User: A methionine sits in a loop of my target, a STAS-like domain-containing protein from Gammaproteobacteria. How does this nanobody meet the site around it?

Target: MSEKIAEFDIGIDFNAFPGGRFIADGPASGEEFRDQHLARLVAENDKVVIYFDNAMGYGSSFLEEAFGGLVRKKIIAREELLKKLDLRTEQDSVKNSVIEYIKKA

Starting nanobody: EVQLVESGGGLVQPGGSLRLSCAASGFTDDDGYSSWVRQAPGKGLEWVSYISDDGSYTNYADSVKGRFTISRDNSKNTLYLQMNSLRAEDTASYYCAREDEGDDGKLVWGQGTLVTVSS

Backbone model:
């Protein structure tokens, strides 16, 4: 078995309108996405393909909590996460922000 | 204190146009994405459009694509929604919402402006 790959579409599989940072801030938060989906995906798979462009858009607080929060909470090592993620989006700013949040976490 | 004030709603015939405005004030950071959200009578909220903080990325619900245009004038702290080819189904209260980066990305909402599309 060469490689286990998961695909996840945030707008379809989670929520079409991502919210703020924490569960306490309201629905569809970065904390909620991380804890209910992303943590399992990165723990259980060799590669994780994330599609961004079926959600309406993303705030910086959502992205930092979801992706930076994986490293900050020690769910996965920074370099392993950077190698594991395949970020699929036409929005260069979203892709660059996610990478930067992981590097700085 | 942060504040969003919508204007430009009204009664319009099918096929007509309206331009909604949303004036923002009191935000400590001048960055944050903005959105238009609508609520038809007796229905839940429907997210209509999104614009990034610098205006470089926009998105629309499928139901309004090609008819509505979101734009932003940061020099005036004002968000716009140009609505063309209006249909009866577009009848709703329209709210602007803006991310407050200084408050964990929480959304600030306006009071809404009513758009009625009727013959």
């Amino acid at each position: 078995m060469s490689e286990k790959i998961a695909e996840f579409d945030i707008g379809i599989d989670f929520n079409a309108f991502p919210g703020g940072r924490f569960i306490a801030d309201g629905p569809a938060s970065g904390e909620e996405f991380r804890d209910q989906h992303l943590a399992r995906l990165v723990a259980e798979n060799d590669k994780v393909v994330i599609y961004f462009d079926n959600a309406m858009g993303y705030g910086s607080s959502f992205l930092e909590e979801a992706f930076g929060g994986l490293v900050r909470k020690k769910i996965i090592a920074r370099e392993e996460l950077l190698k594991k993620l395949d970020l699929r989006t036409e929005q260069d700013s979203v892709k660059n922000s996610v990478i930067e949040y992981i590097k700085k976490a | 204190e942060v504040q969003l004030v919508e204007s430009g709603g009204g009664l319009v015939q099918p096929g007509g146009s309206l331009r909604l405005s949303c004036a923002a004030s009191g935000f400590t950071d001048d960055d944050g994405y903005s959105s238009w959200v609508r609520q038809a009578p007796g229905k839940g909220l429907e997210w209509v459009s999104y614009i990034s903080d610098d205006g470089s990325y926009t998105n629309y619900a499928d139901s309004v694509k090609g008819r509505f245009t979101i734009s932003r004038d940061n020099s005036k702290n004002t968000l716009y929604l140009q609505m063309n080819s209006l249909r009866a189904e577009d009848t709703a209260s329209y709210y602007c919402a803006r991310e407050d980066e200084g408050d964990d990305g929480k959304l600030v909402w306006g009071q809404g402006t009513l758009v009625t599309v009727s013959s």

Reply: The structures and effects described here are computed predictions and may not match real binding. Numbering is sequential along each chain, not by an antibody scheme.

The methionine, target Met56, touches the nanobody's framework Trp47 and its CDR2 residues Tyr50 and Asn59. Tyr33 in CDR1 lies against target Tyr58 and Gly59, and Tyr57 in CDR2 meets target Gln91. CDR3 reaches the target's Arg21, Phe22, Asp25 and Ser60.

User: Comment on whether mutating the nanobody's tyrosine 50 to valine, aspartate 104 to isoleucine and glycine 105 to leucine favours or disfavours binding.

Reply: It strongly disfavours predicted binding. Tyr50 rested on target Met56 and Gly57 and hydrogen-bonded to the Tyr58 backbone, Asp104 paired backbones with target Arg21, and Gly105 grazed target Gly20 and Ser61. The mutant cannot be placed reliably, and the blame cannot be divided among its mutations.

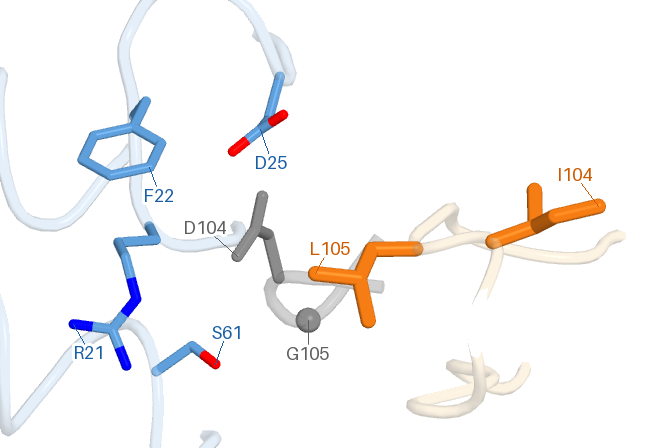
Aspartate 104 to isoleucine and glycine 105 to leucine on the earlier pose, with old side chains gray, new ones orange and target Arg21, Phe22, Asp25 and Ser61 blue. Each close-up shows one of several predicted models, with close polar atoms joined by dashes; the discussion ignores those that don't recur across predictions.

User: Is tyrosine 57 to proline, with glutamate 99 to aspartate and glycine 105 to leucine, deleterious?

Reply: Yes, severely so in the prediction. Tyr57 hydrogen-bonded to target Gln91, and Glu99 in CDR3 skimmed target Gly59 to Ser61. No dependable complex emerges; proline may strain CDR2, or leucine may crowd CDR3.

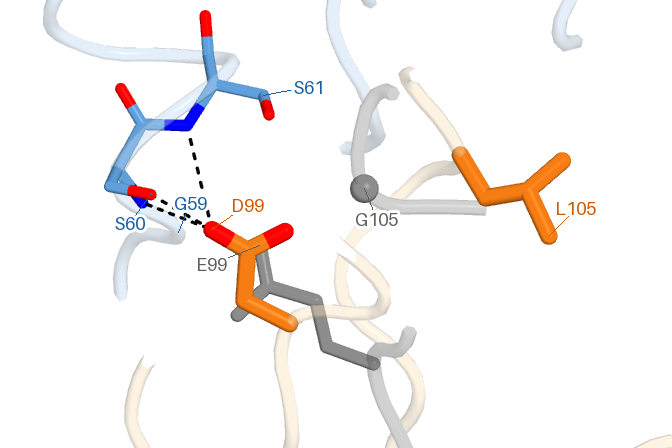
Glutamate 99 to aspartate and glycine 105 to leucine, near target Gly59, Ser60 and Ser61.

User: Characterise the effect of glutamate 101 to leucine.

Reply: Neutral: predicted binding is about the same, and the starting design stays. Glu101 in CDR3 hydrogen-bonded to target Ser60, which leucine only brushes. The backbone bond to target Arg21 also goes, but nanobody Glu99 gains hydrogen bonds to target Ser61, perhaps compensating.

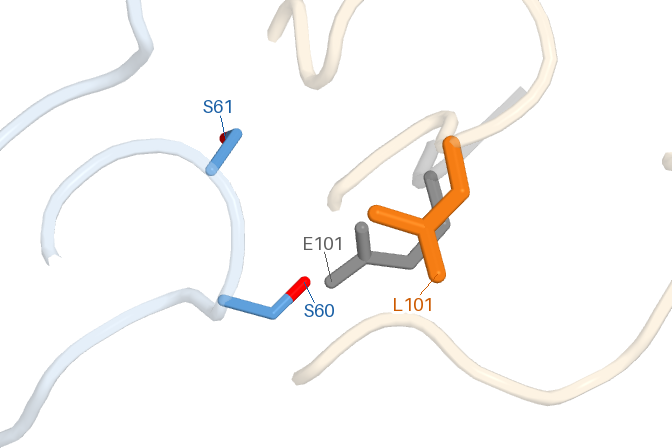
Glutamate 101 to leucine, beside target Ser60 and Ser61.

User: Does tyrosine 50 to leucine, with glutamate 99 to aspartate and glycine 105 to asparagine, favour or disfavour binding?

Reply: It heavily disfavours modelled binding, leaving the nanobody's position uncertain. Leucine may fit target Met56 and Gly57 less well than a flat ring, though the CDR3 mutations near target Ser61 could equally be responsible.

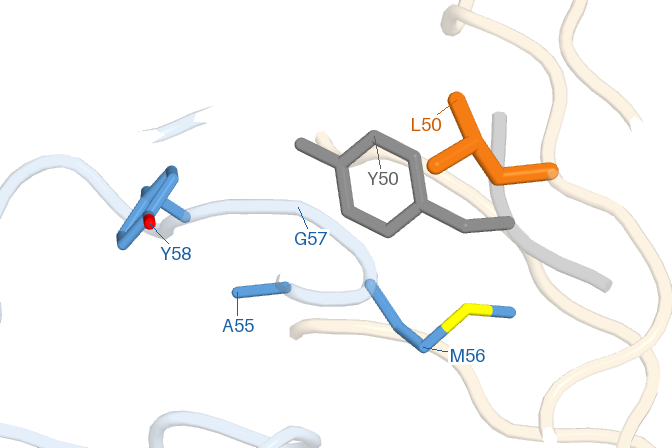
Tyrosine 50 to leucine, beside target Met56, Gly57 and Tyr58.

User: Is tyrosine 33 to proline deleterious?

Reply: Yes, it is predicted to be highly deleterious here. The ring that lay on target Tyr58 and Gly59 is gone, and no convincing arrangement remains. This design may depend on that contact, or on a CDR1 shape that proline restricts.

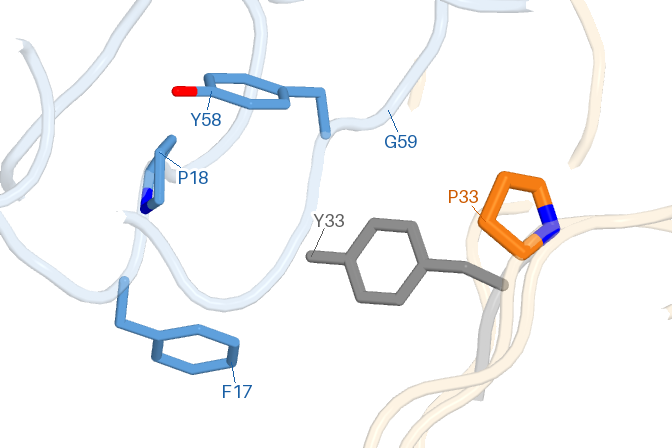
Tyrosine 33 to proline, near target Tyr58 and Gly59.

User: Characterise tyrosine 57 to leucine with aspartate 104 to glutamine and glycine 105 to alanine.

Reply: Unfavourable: expected binding suffers greatly. Leucine cannot make tyrosine's hydrogen bond to target Gln91, and alanine may restrict CDR3 where it meets target Arg21. Without a trustworthy structure, both are conjecture.

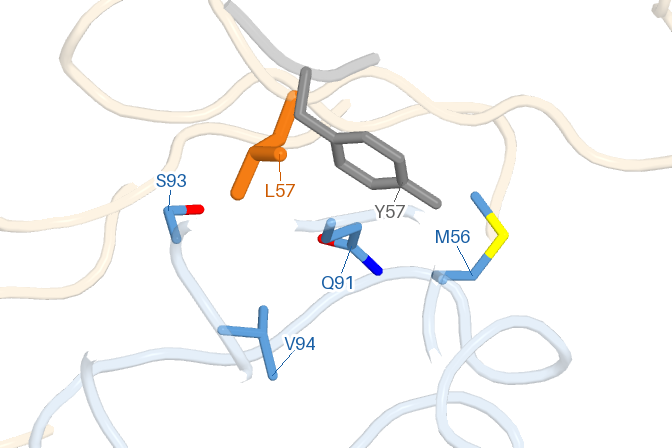
Tyrosine 57 to leucine on the earlier pose, near target Met56 and Gln91.

User: Comment on how aspartate 53 to glutamate, tyrosine 57 to serine and aspartate 104 to asparagine affect binding.

Reply: Together they favour predicted binding, and all three enter the best design so far. Asn104 keeps the backbone bond to target Arg21 and rests against target Asp25, plausibly relieving repulsion between two aspartates. Ser57 lets go of target Gln91, while position 53 in CDR2 has no lasting contact either way.

The nanobody also shifts: its Tyr33 and Ser35 settle on target Met56, while its Tyr50 and Asn59 lose their bonds to the target backbone. No single mutation can take the credit.

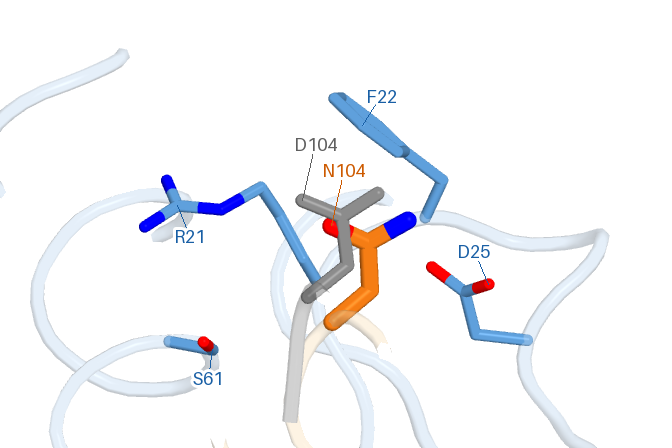
Aspartate 104 to asparagine, beside target Arg21, Phe22 and Asp25.

User: Is serine 57 to phenylalanine deleterious to that design?

Reply: Yes, computed binding weakens. Unlike serine, the ring reaches target Gln91, and nanobody Lys106 gains a salt bridge to target Asp25. However, the nanobody's Val37 and Leu45 leave target Phe17, and its Ala97 leaves target Met56. Those losses may outweigh the gains in this setting.

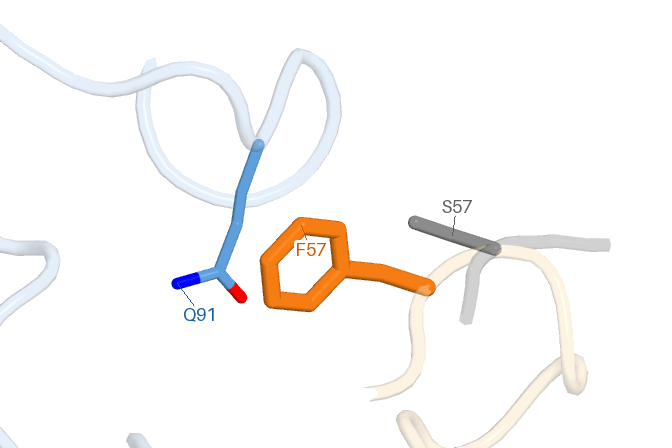
Serine 57 to phenylalanine, beside target Gln91.

User: Characterise serine 35 to isoleucine with glutamate 101 to glutamine and asparagine 104 to tyrosine.

Reply: Unfavourable: predicted binding falls sharply, with no settled complex. Ser35 touched target Met56, Glu101 hydrogen-bonded to target Ser60 and Ser61, and Asn104 sat against target Asp25. Extra bulk at 35 or 104 might not fit, and uncharged glutamine might hold the serines less well.

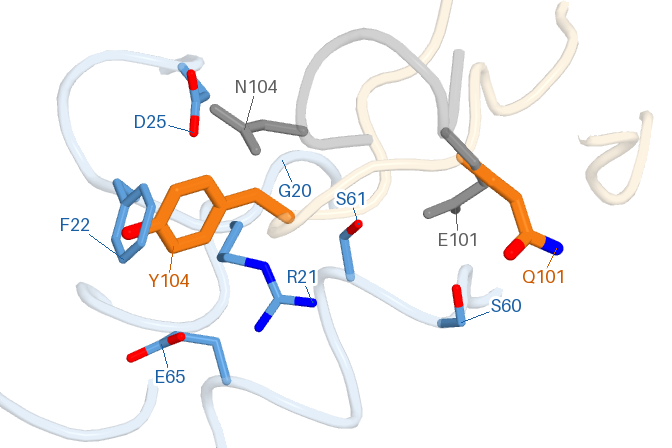
Asparagine 104 to tyrosine and glutamate 101 to glutamine on the earlier pose, near target Arg21, Asp25, Ser60 and Ser61.

User: Does tyrosine 33 to glutamate favour or disfavour binding?

Reply: It is expected to disfavour binding greatly. In the best design so far, Tyr33 covers target Met56 through Gly59, whereas the mutant finds no reliable fit. Burying a charge against that uncharged stretch is probably costly.

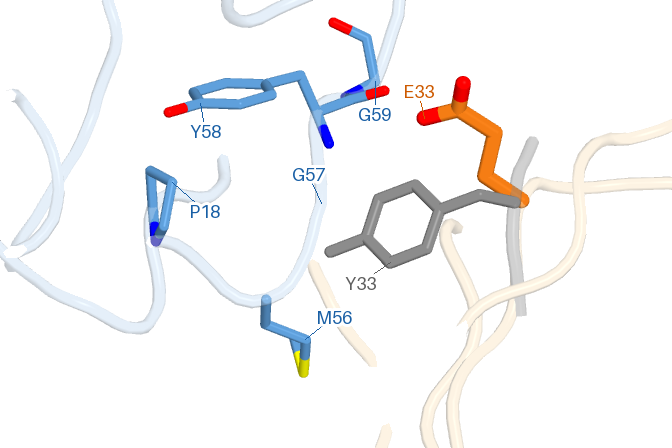
Tyrosine 33 to glutamate on the earlier pose, beside target Met56 through Gly59.

User: Is tyrosine 33 to tryptophan, with glycine 105 to arginine and lysine 106 to isoleucine, deleterious?

Reply: Yes, modelled binding is much poorer, and the placement is doubtful. Gly105 shared a backbone hydrogen bond with target Gly20, and Lys106 leaned on target Asp25. Larger or branched side chains could disturb that segment, and tryptophan could crowd the target's Met56 loop.

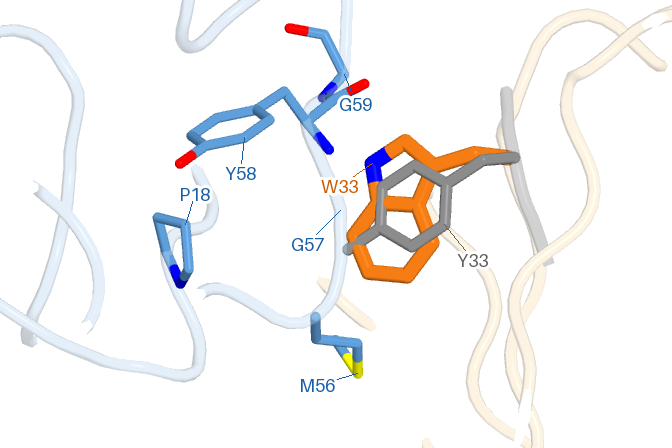
Tyrosine 33 to tryptophan on the earlier pose, near target Pro18 and Met56 through Gly59.

User: Characterise tyrosine 33 to leucine with serine 35 to leucine and leucine 107 to glutamine.

Reply: Unfavourable: predicted binding suffers. All three original residues touched target Met56, and Leu107 in CDR3 also met target Phe17 and Gly19. The new contacts are uncertain, but reshaping this greasy patch and adding a polar amide may spoil its fit.

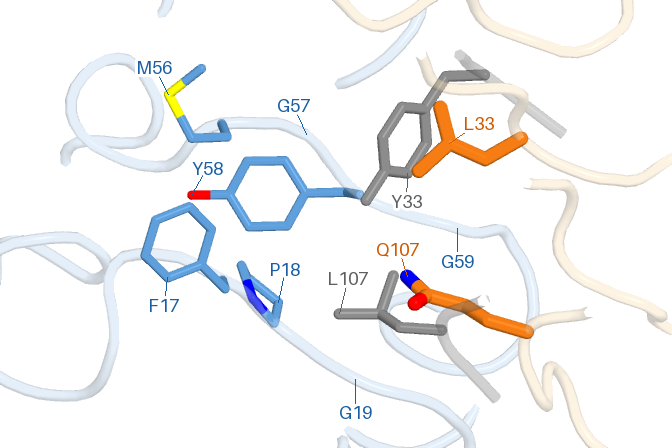
Tyrosine 33 to leucine and leucine 107 to glutamine, near target Phe17, Gly19 and Met56.

User: Comment on whether tyrosine 33 to proline, serine 34 to alanine and serine 57 to phenylalanine favour or disfavour binding.

Reply: They favour predicted binding, and all three join the best design so far. Pro33 only skims target Tyr58 and Gly59, position 34 still makes no persistent contact, and Phe57 lies against target Gln91. The nanobody shifts, giving up some contact with target Phe17 and Met56, while its Tyr50 and Asn59 regain their bonds to the target backbone.

Pro33 and Phe57 each lowered predicted binding alone in earlier designs. Perhaps a smaller residue at 33 permits a position that suits Phe57, though Ala34 may contribute too.

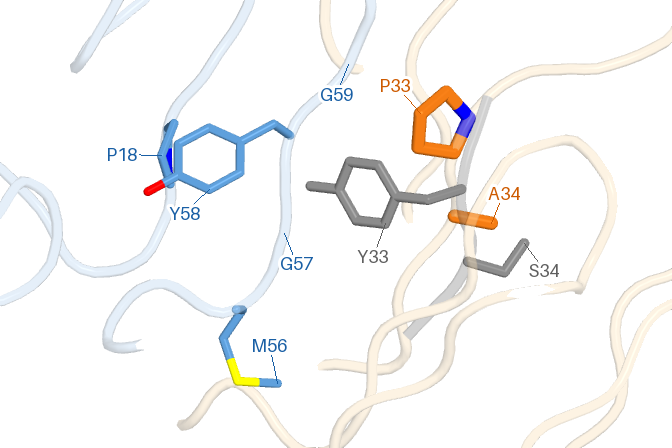
Tyrosine 33 to proline and serine 34 to alanine, near target Met56 through Gly59.

User: Is lysine 106 to glycine deleterious?

Reply: Yes, computed binding drops steeply. Lys106 lay against target Asp25, and without it no credible complex appears. Losing a positive side chain beside that acid, loosening CDR3, or both could explain this.

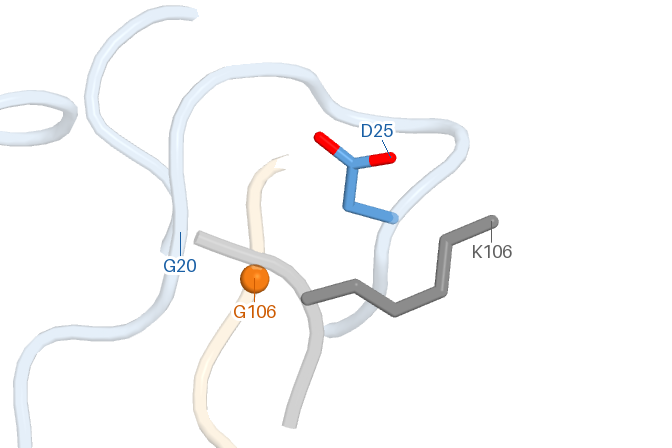
Lysine 106 to glycine, near target Gly20 and Asp25.

User: Characterise glutamate 53 to aspartate with glutamate 101 to leucine and asparagine 104 to aspartate.

Reply: Unfavourable: expected binding suffers badly, with no clear placement. Position 53 had no stable contact, but leucine forfeits the bonds from Glu101 to target Ser60 and Ser61, and Asp104 returns a negative charge near target Asp25. Leu101 was neutral earlier, so the charge or the changed surroundings may matter.

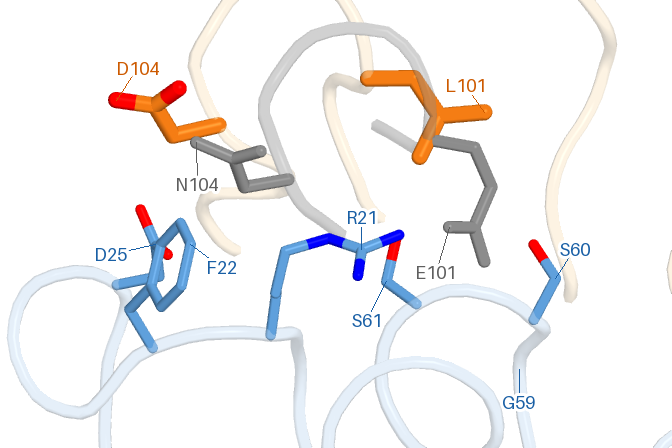
Asparagine 104 to aspartate and glutamate 101 to leucine on the earlier pose, near target Arg21, Asp25, Ser60 and Ser61.

User: Does proline 33 to arginine, with glycine 105 to aspartate and leucine 107 to glycine, favour or disfavour binding?

Reply: It strongly disfavours binding in the prediction, and the complex is unresolved. Pro33 grazed target Tyr58 and Gly59, the Gly105 backbone bonded to target Ser61, and Leu107 no longer made regular contact. Charged side chains may be hard to house at the first two positions.

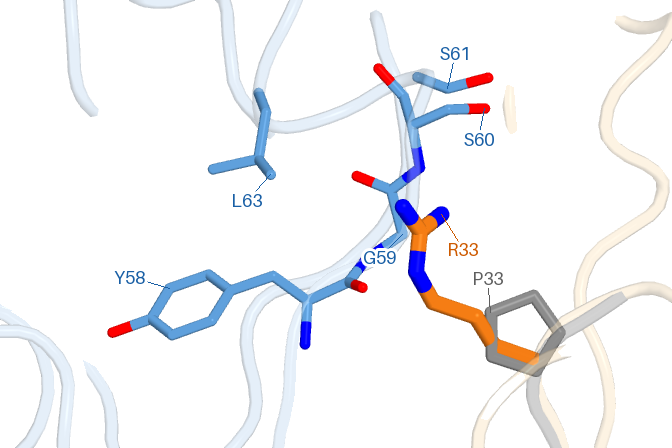
Proline 33 to arginine on the earlier pose, near target Tyr58 through Ser61.

User: Is tyrosine 50 to phenylalanine deleterious?

Reply: No; it is predicted to be advantageous, and it is kept. Removing the hydroxyl sacrifices the hydrogen bond to the backbone of target Tyr58, but the ring now lies against that residue as well as Met56 and Gly57. The bond may not have repaid the cost of burying a polar group.

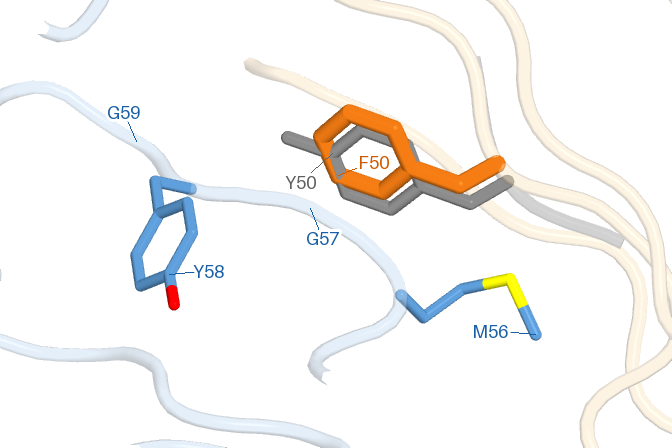
Tyrosine 50 to phenylalanine, beside target Met56, Gly57 and Tyr58.

User: Which design is best overall?

Reply: The one carrying Pro33, Ala34, Phe50, Glu53, Phe57 and Asn104. Its interface is confidently modelled, and its predicted binding is far better than the starting nanobody's.

Final sequence: EVQLVESGGGLVQPGGSLRLSCAASGFTDDDGPASWVRQAPGKGLEWVSFISEDGSFTNYADSVKGRFTISRDNSKNTLYLQMNSLRAEDTASYYCAREDEGDNGKLVWGQGTLVTVSS

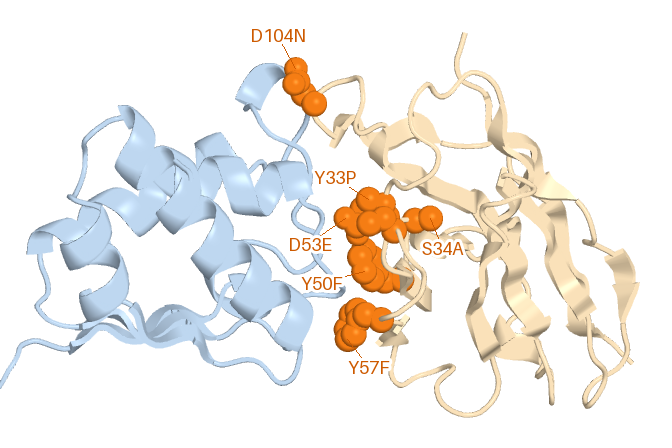
The final complex, with the target pale blue, the nanobody pale orange and side chains that differ from the start as orange spheres.

User: What does this target want from a binder?

Reply: The predictions favour aromatic rings around target Met56: nanobody Trp47, which also covers target Phe17, and phenylalanine in preference to tyrosine at 50. Nanobody Asn59 adds a hydrogen bond to the Met56 backbone, though neither it nor Trp47 is varied. Phe57 on target Gln91 and a compact Pro33 on target Gly59 are favoured as a set with Ala34.

In CDR3, they favour a neutral Asn104 pairing backbones with target Arg21, and a positive Lys106 against target Asp25. Glu101 supplies hydrogen bonds to target Ser60 and Ser61, although the starting design tolerates leucine there.

They argue against glutamate at nanobody position 33 and glycine at 106. Aliphatic residues at 50, an acid at 104 and replacements for Gly105 also look best avoided, but that evidence comes only from mutants with several changes.